# Side-chain swaps in a minibinder against a cystatin domain-containing protein

The target is a cystatin domain-containing protein from Dreissena polymorpha.

Target sequence: MAAISCKILALTALVTMVQASSLSSFTLGGKEPMDSNDLEVDEIANFAANDIGSEYSVESVLKAQKQLVNGINYFLTIRISKSESIQARTCDVLVFNPPGTESYSLTSFSCY

Starting minibinder: NEEEIESLSEEEQFEIFREKSVSKVLEALKRAPEHPNYLIGVRVGKYEPRFYIENGKATPFSFTGDFEIEIGGEVFRFPKQ

The predicted pose of the binder on its target:
Amino acid sequence: MAAISCKILALTALVTMVQASSLSSFTLGGKEPMDSNDLEVDEIANFAANDIGSEYSVESVLKAQKQLVNGINYFLTIRISKSESIQARTCDVLVFNPPGTESYSLTSFSCY
Amino acid sequence: NEEEIESLSEEEQFEIFREKSVSKVLEALKRAPEHPNYLIGVRVGKYEPRFYIENGKATPFSFTGDFEIEIGGEVFRFPKQ
């Protein structure tokens, strides 16, 4: 009873949330972790930091995931800092690689 | 998706950008007690609004165009450079 009902309720809630908040970004591919030592992760992190502001550099990558869509979405959590400051910010960034290209686009970010 | 958005009229692109910007800023303001200093960016077509959230208050800064959006009853202007 409860297990089946919970699965049905969870699926219904997921569909509702997707329809209301994330349809534009929800895809058939799941998010998959990336190795923090991957050179591609470093490349994407540096792109995102520079696009946020040319004065920023990456101190570390805390989390990296990719998601196959029509292209590739990269979800990174990075710490960035300005060259004149020791104060670092943590940013969640969404970077998109359009299909058939070697370019990136910073879709959104939030630094806190 | 990006291809569908770029094929839309400028008015339709603006409304999508407005909706996403409002949503992202409101979410950050709800979290402001725990994260009082946010820097937020969204990109929709040619629109790339940026906001500072400082002590629970959002302040826009713009790198594109001359336009306005309303968030939580306050009007934010992105003036031309």
């Amino acid at each position: 009873m409860a297990a089946i009902s919970c699965k049905i309720l969870a699926l219904t809630a997921l569909v509702t949330m997707v329809q209301a908040s994330s349809l534009s970004s929800f895809t058939l591919g799941g998010k998959e972790p990336m190795d923090s030592n991957d050179l591609e992760v470093d490349e994407i992190a540096n792109f995102a930091a520079n696009d946020i502001g040319s004065e920023y550099s990456v101190e570390s990558v805390l989390k990296a995931q990719k998601q196959l869509v029509n292209g590739i979405n990269y979800f990174l959590t990075i710490r960035i800092s300005k060259s004149e400051s020791i104060q670092a910010r943590t940013c969640d960034v969404l970077v998109f690689n359009p299909p058939g290209t070697e370019s990136y686009s910073l879709t959104s970010f939030s630094c806190y | 998706n990006e291809e569908e958005i770029e094929s839309l009229s400028e008015e339709e692109q603006f409304e999508i950008f407005r909706e996403k910007s409002v949503s992202k800023v409101l979410e950050a303001l709800k979290r402001a007690p725990e994260h009082p200093n946010y820097l937020i960016g969204v990109r929709v077509g040619k629109y790339e609004p940026r906001f500072y959230i400082e002590n629970g208050k959002a302040t826009p800064f713009s790198f594109t165009g001359d336009f306005e959006i309303e968030i939580g009853g306050e009007v934010f202007r992105f003036p031309k450079q």

All structures and binding effects here are model predictions, and experiments might show something different.

## Trial 1: serine in place of Tyr38

Serine in place of the binder's Tyr38 improves predicted binding. The tyrosine, on the first strand, packs against target Tyr112, whereas serine only grazes that area. The binder shifts, bringing its Arg31 against target Tyr112 and its Ile40 against target Ser110, so the smaller side chain may allow a better overall fit. This becomes the working design.

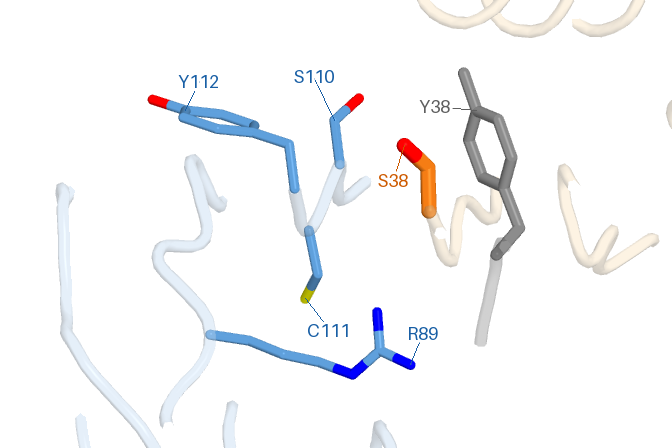
Serine (orange) in place of Tyr38 (gray), with target Arg89, Ser110, Cys111 and Tyr112 (blue). The close-ups each come from a single predicted structure, whose polar contacts are dashed; the text counts only contacts that most of the models share.

## Trial 2: isoleucine in place of Arg43

With isoleucine in place of the binder's Arg43, predicted binding is reduced. This first-strand position keeps its backbone hydrogen bond to target Thr107 and now packs against Leu106 and Phe109 too. However, the hydrogen bond to target Ser105 goes, as does the salt bridge from binder Arg50 to target Asp51. Hydrophobic contact seems a poor exchange for these polar links.

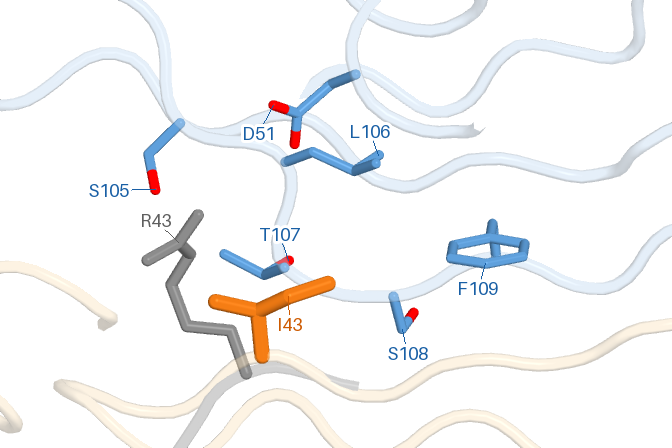
Isoleucine in place of Arg43, with target Asp51 and Ser105 through Phe109.

## Trial 3: phenylalanine in place of Arg43, tyrosine in place of Arg50

Putting phenylalanine at binder position 43 and tyrosine at 50 sharply reduces predicted binding. No reliable pose emerges. Arg50, on the second strand, had paired with target Asp51 and hydrogen-bonded to the backbone of Asp51 and Ile52. Aromatic rings probably cannot replace the arginines' polar contacts, though the swaps' separate effects are unknown.

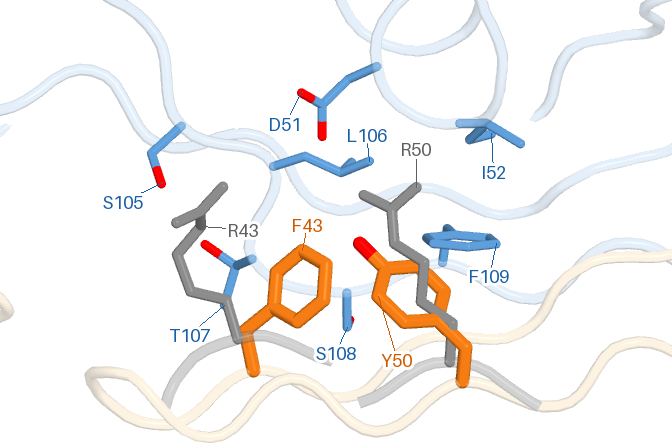
Phenylalanine and tyrosine in place of Arg43 and Arg50, laid onto the earlier pose near target Asp51, Ile52, Thr107 and Phe109.

## Trial 4: arginine in place of Lys20 and Lys24

Predicted binding is reduced when arginine replaces both Lys20 and Lys24 on the binder's second helix. Position 20, previously without a stable contact, just reaches target Thr107. Position 24 switches its hydrogen bond from target Ser110 to Ser108, and the pose moves. Charge is preserved, so side-chain shape may be the cause.

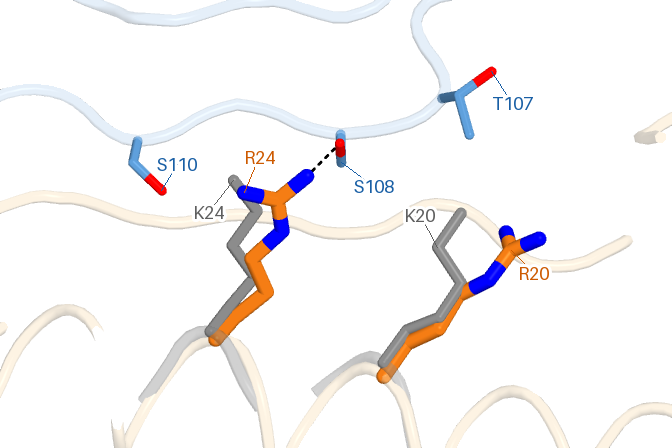
Arginine in place of Lys20 and Lys24 near target Thr107, Ser108 and Ser110, with the old binder laid onto the new pose.

## Trial 5: aspartate in place of Glu12

Aspartate in place of the binder's Glu12 leaves predicted binding essentially unchanged. Neither acid makes lasting contact with the target from this spot on the second helix. Binder Arg31 stops packing against target Tyr112 at no evident cost. Glu12 stays.

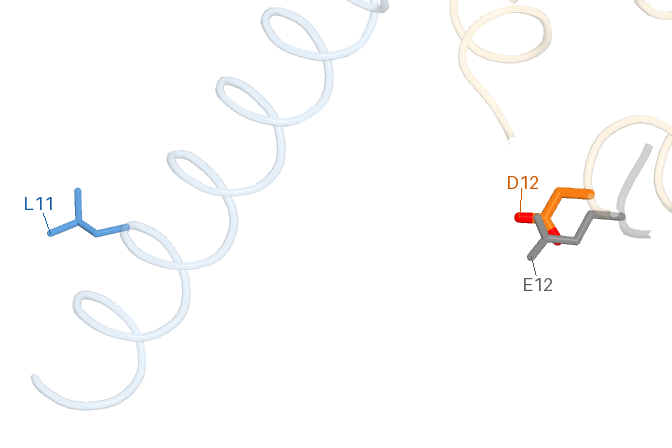
Aspartate in place of Glu12, with target Leu11.

## Trial 6: lysine in place of Asn37

Predicted binding is about the same with lysine in place of the binder's Asn37. A backbone hydrogen bond to target Arg89 gives way to glancing contact with Arg89, Cys111 and Tyr112, suggesting that this bond contributes little. Asn37 is retained.

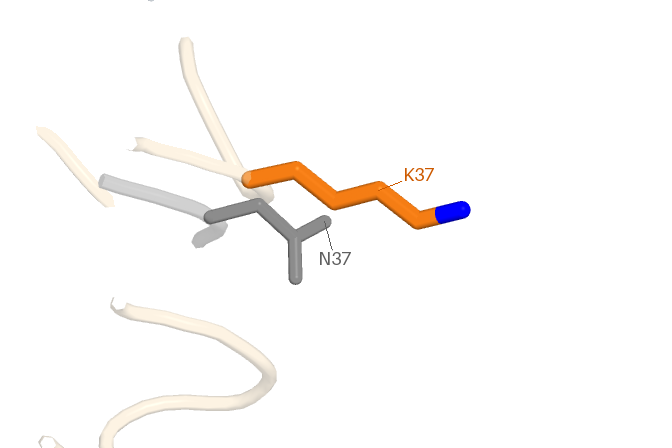
Lysine in place of Asn37, with no target residue close enough to draw.

## Trial 7: alanine in place of Gly41

Alanine in place of the binder's Gly41 greatly reduces predicted binding. The glycine, in the first strand, hydrogen-bonds backbone to backbone with target Phe109, while the variant cannot be placed with confidence. Even a methyl group may be too much where the chains pair so closely.

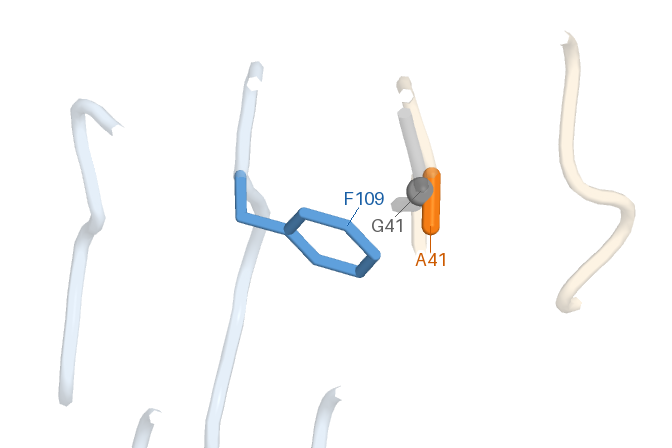
Alanine in place of Gly41, with target Phe109.

## Trial 8: methionine in place of Lys24, alanine in place of Arg50

Methionine at binder position 24 and alanine at 50 together reduce predicted binding. Methionine trades lysine's hydrogen bond to target Ser110 for packing along Ser108 to Ser110, and alanine keeps none of Arg50's contacts. In the shifted pose, binder Arg43 takes over the salt bridge to target Asp51 but releases Ser105. That may soften the loss, for which either swap could be responsible.

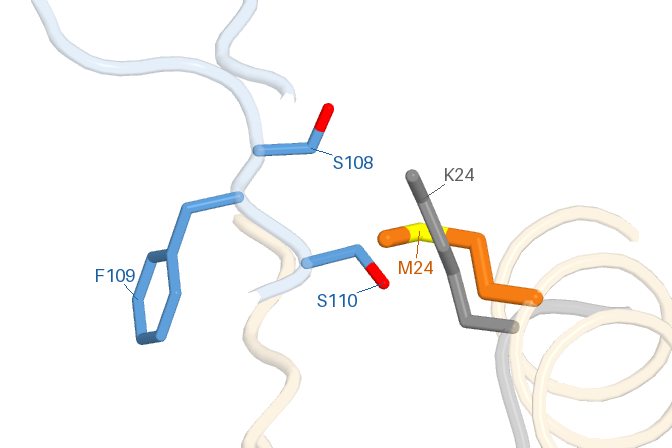
Methionine in place of Lys24, with target Ser108, Phe109 and Ser110.

## Trial 9: valine in place of Glu2, alanine in place of Gly41

Predicted binding falls steeply with valine at binder position 2 and alanine at 41. Glu2, on the first helix, has no consistent target contact in the working design. The variant has no dependable pose, just as with Ala41 alone, so little can be learned about the valine.

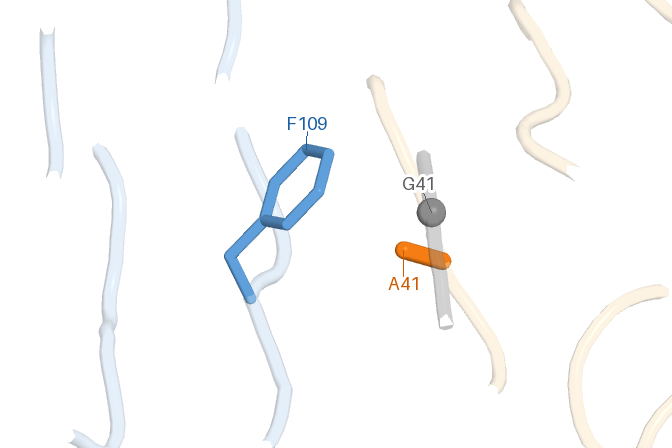
Alanine in place of Gly41, beside target Phe109.

## Trial 10: tyrosine in place of Gly41

With tyrosine in place of the binder's Gly41, predicted binding is greatly reduced. Again no trustworthy pose is found. Both a small and a large side chain give this result, suggesting that pairing with target Phe109 needs glycine's lack of bulk or its backbone freedom.

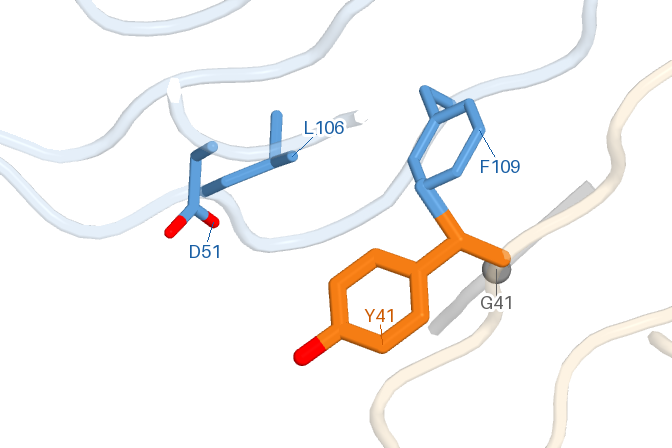
Tyrosine in place of Gly41, with target Asp51, Leu106 and Phe109.

## Trial 11: serine in place of Glu3, arginine in place of Lys20

Serine at binder position 3 and arginine at 20 improve predicted binding. Where Glu3 made no stable contact, the short serine hydrogen-bonds to target Asn70 and packs against Phe96, plausibly anchoring the first helix. Arg20 only brushes target Thr107. Binder Arg31 replaces Lys24 in bonding to target Ser110, and Arg43 replaces Arg50 in the salt bridge to target Asp51. Neither swap is tested alone, and both join the working design.

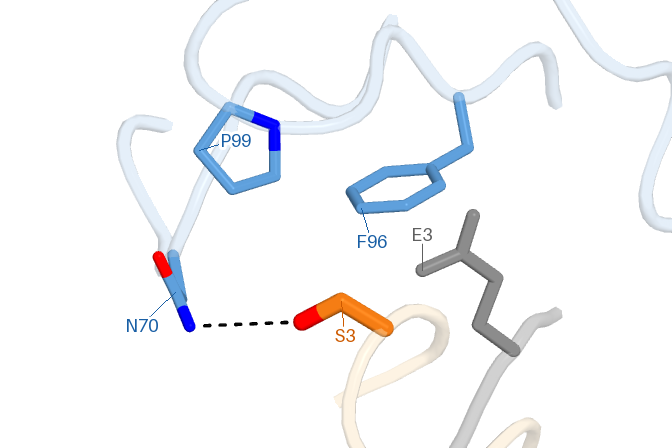
Serine in place of Glu3 near target Asn70, Phe96 and Pro99, with the old binder laid onto the new pose.

## Trial 12: asparagine in place of Glu2, glutamate in place of Arg43

Asparagine at binder position 2 and glutamate at 43 bring a large reduction in predicted binding. Position 2 loses the packing it now has against target Phe96. Position 43 keeps its backbone bond to target Thr107 but loses the Asp51 salt bridge and a hydrogen bond to the Leu106 backbone. The pose shifts and binder Ser3 lets go. Repulsion from Asp51 is a plausible contributor.

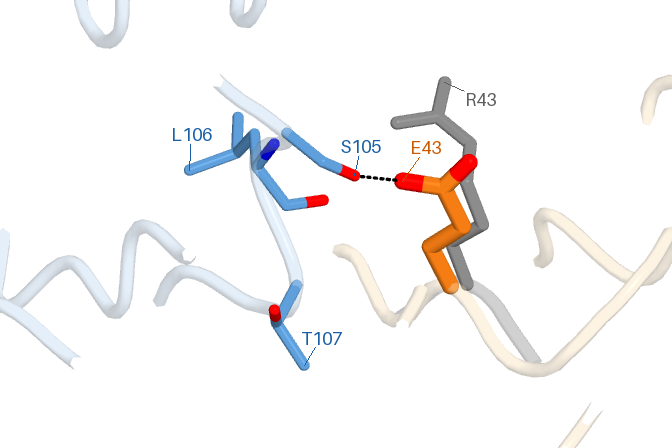
Glutamate in place of Arg43 near target Ser105, Leu106 and Thr107, with the old binder laid onto the new pose.

## Trial 13: tyrosine in place of Phe61

Predicted binding is improved by tyrosine in place of the binder's Phe61. This third-strand position goes from no regular contact to lightly touching target Phe109. Binder Arg50 regains its salt bridge to target Asp51, while Arg43 loses its bond to Leu106. The benefit may therefore be indirect. Tyr61 is carried forward.

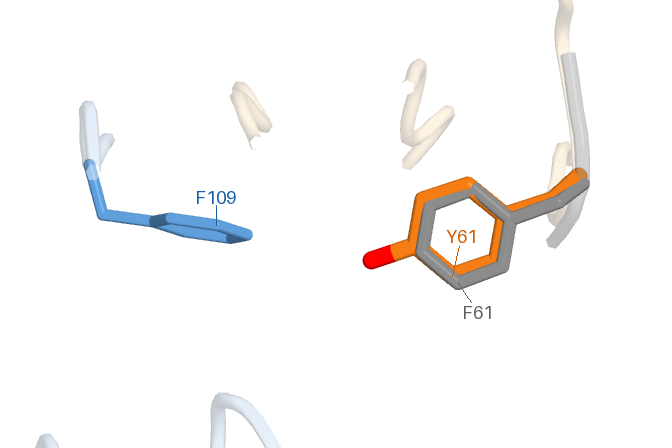
Tyrosine in place of Phe61, with target Phe109.

## Trial 14: lysine in place of Glu2

Lysine in place of the binder's Glu2 reduces predicted binding. Glutamate packs against target Phe96 and Thr107, but lysine makes no lasting contact, and binder Asn1 leaves target Asn70. The start of the binder appears less well seated.

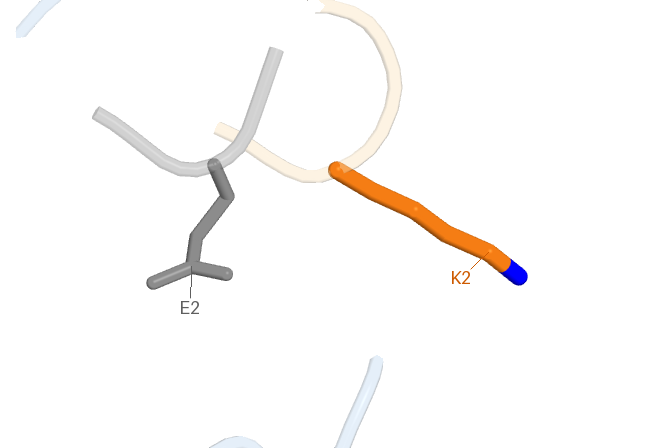
Lysine in place of Glu2, with the old binder laid onto the new pose and no target residue close enough to draw.

## Trial 15: lysine in place of Glu2, aspartate in place of Arg50

With lysine at binder position 2 and aspartate at 50, predicted binding is severely reduced. Lysine does reach target Phe96 here, but aspartate loses Arg50's links to target Asp51 and Ile52 and scarcely meets Phe109. The drop exceeds that with Lys2 alone, which points to a cost of reversing the charge facing Asp51.

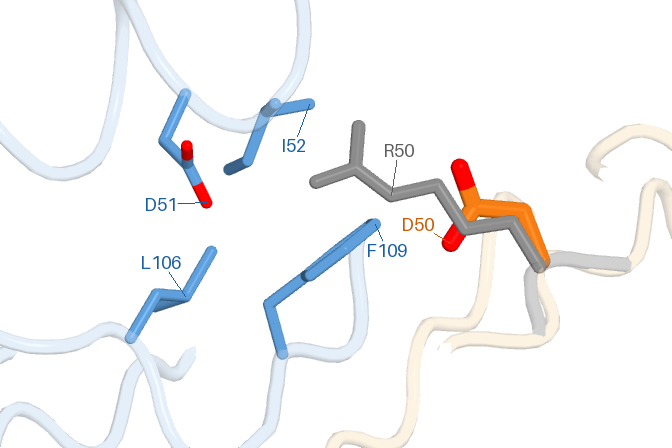
Aspartate in place of Arg50, with target Asp51, Ile52, Leu106 and Phe109.

## Trial 16: valine in place of Lys24

Predicted binding is reduced with valine in place of the binder's Lys24. Lysine by now only skims target Ser108 to Ser110, and valine skims just Phe109. Such faint contacts do not explain the loss, although valine's low helix propensity could matter.

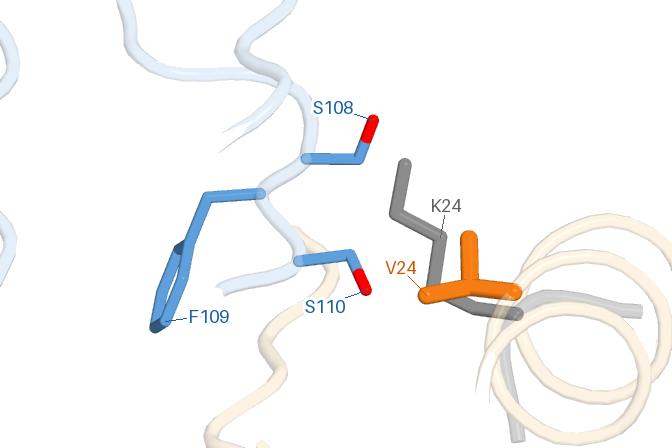
Valine in place of Lys24 near target Ser108, Phe109 and Ser110, with the old binder laid onto the new pose.

## Trial 17: valine in place of Ile40 and Pro49

Valine at both binder positions 40 and 49 greatly improves predicted binding. Val40 packs against target Ser110 as isoleucine did, and position 49, on the second strand, still has no stable target contact. Binder Leu39 gains packing against target Cys111, and Arg43 recovers its bond to the Leu106 backbone. Valine suits strands and, unlike proline, has a backbone NH, so a better-formed sheet is one possible explanation. Both swaps enter the working design, their shares unresolved.

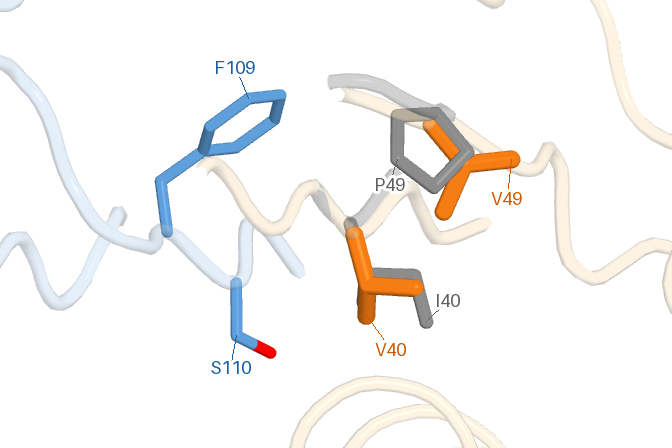
Valine in place of Ile40 and Pro49, with target Phe109 and Ser110.

## Trial 18: tyrosine in place of Leu39, valine in place of Tyr61

Tyrosine at binder position 39 and valine at 61 leave predicted binding roughly unchanged. Tyr39 keeps the backbone bond to target Cys111 and the packing against Phe109, while exchanging side-chain contact with Arg89 and Cys111 for Ile52. Val61 no longer reaches target Phe109. Gains and losses may cancel, and neither swap is kept.

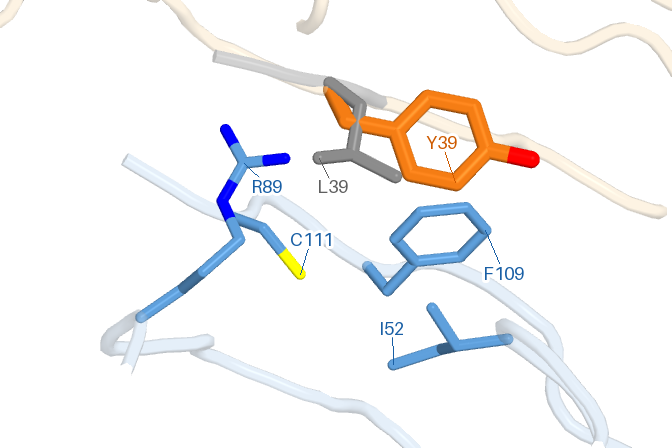
Tyrosine in place of Leu39, with target Ile52, Arg89, Phe109 and Cys111.

## Trial 19: proline in place of Glu2

Proline in place of the binder's Glu2 makes no appreciable difference to predicted binding. It packs against target Phe96 as glutamate does and is often tolerated at the start of a helix. A negative charge thus seems unnecessary here. Glu2 remains.

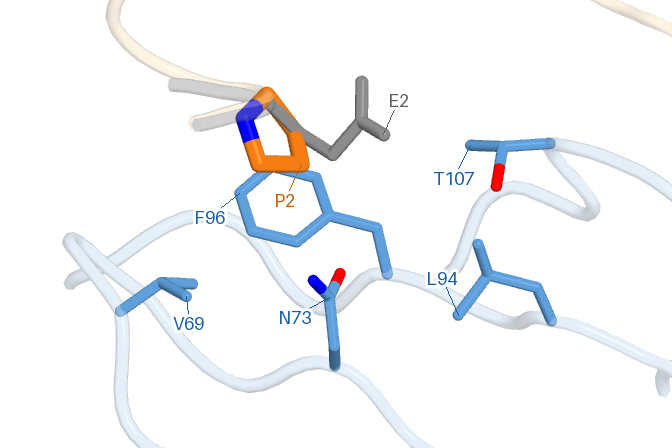
Proline in place of Glu2, with target Val69, Asn73, Leu94, Phe96 and Thr107.

## The final design

The best design comes from trial 17 and carries Ser3, Arg20, Ser38, Val40, Val49 and Tyr61. Its predicted binding is greatly improved over the start, and its interface is modelled with confidence.

Final sequence: NESEIESLSEEEQFEIFRERSVSKVLEALKRAPEHPNSLVGVRVGKYEVRFYIENGKATPYSFTGDFEIEIGGEVFRFPKQ

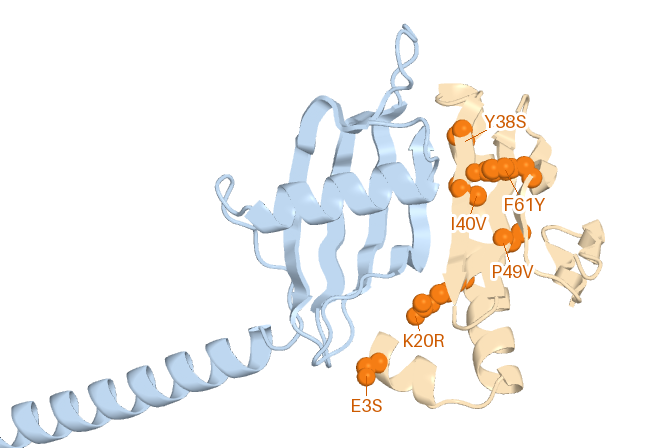
The final complex, with the target pale blue, the binder pale orange and side chains that differ from the start as orange spheres.

## What this target wants from a binder

The predictions favor a binder strand that pairs with target Thr107, Phe109 and Cys111 through the backbones of binder positions 43, 41 and 39. They favor glycine at 41, a hydrophobic side chain at 39 against Phe109, and serine over tyrosine at 38. Arginines at binder positions 43 and 50 suit target Asp51 and the nearby backbone.

At the binder's start, the favored designs pack glutamate or proline at 2 against target Phe96 and bond Ser3 to target Asn70. They also have lysine at 24, tyrosine rather than phenylalanine at 61, and valines at 40 and 49, although position 49 makes no steady contact.

The predictions argue against adding a side chain at binder position 41, putting acidic or hydrophobic residues at 43 or 50, and using lysine at 2 or valine at 24.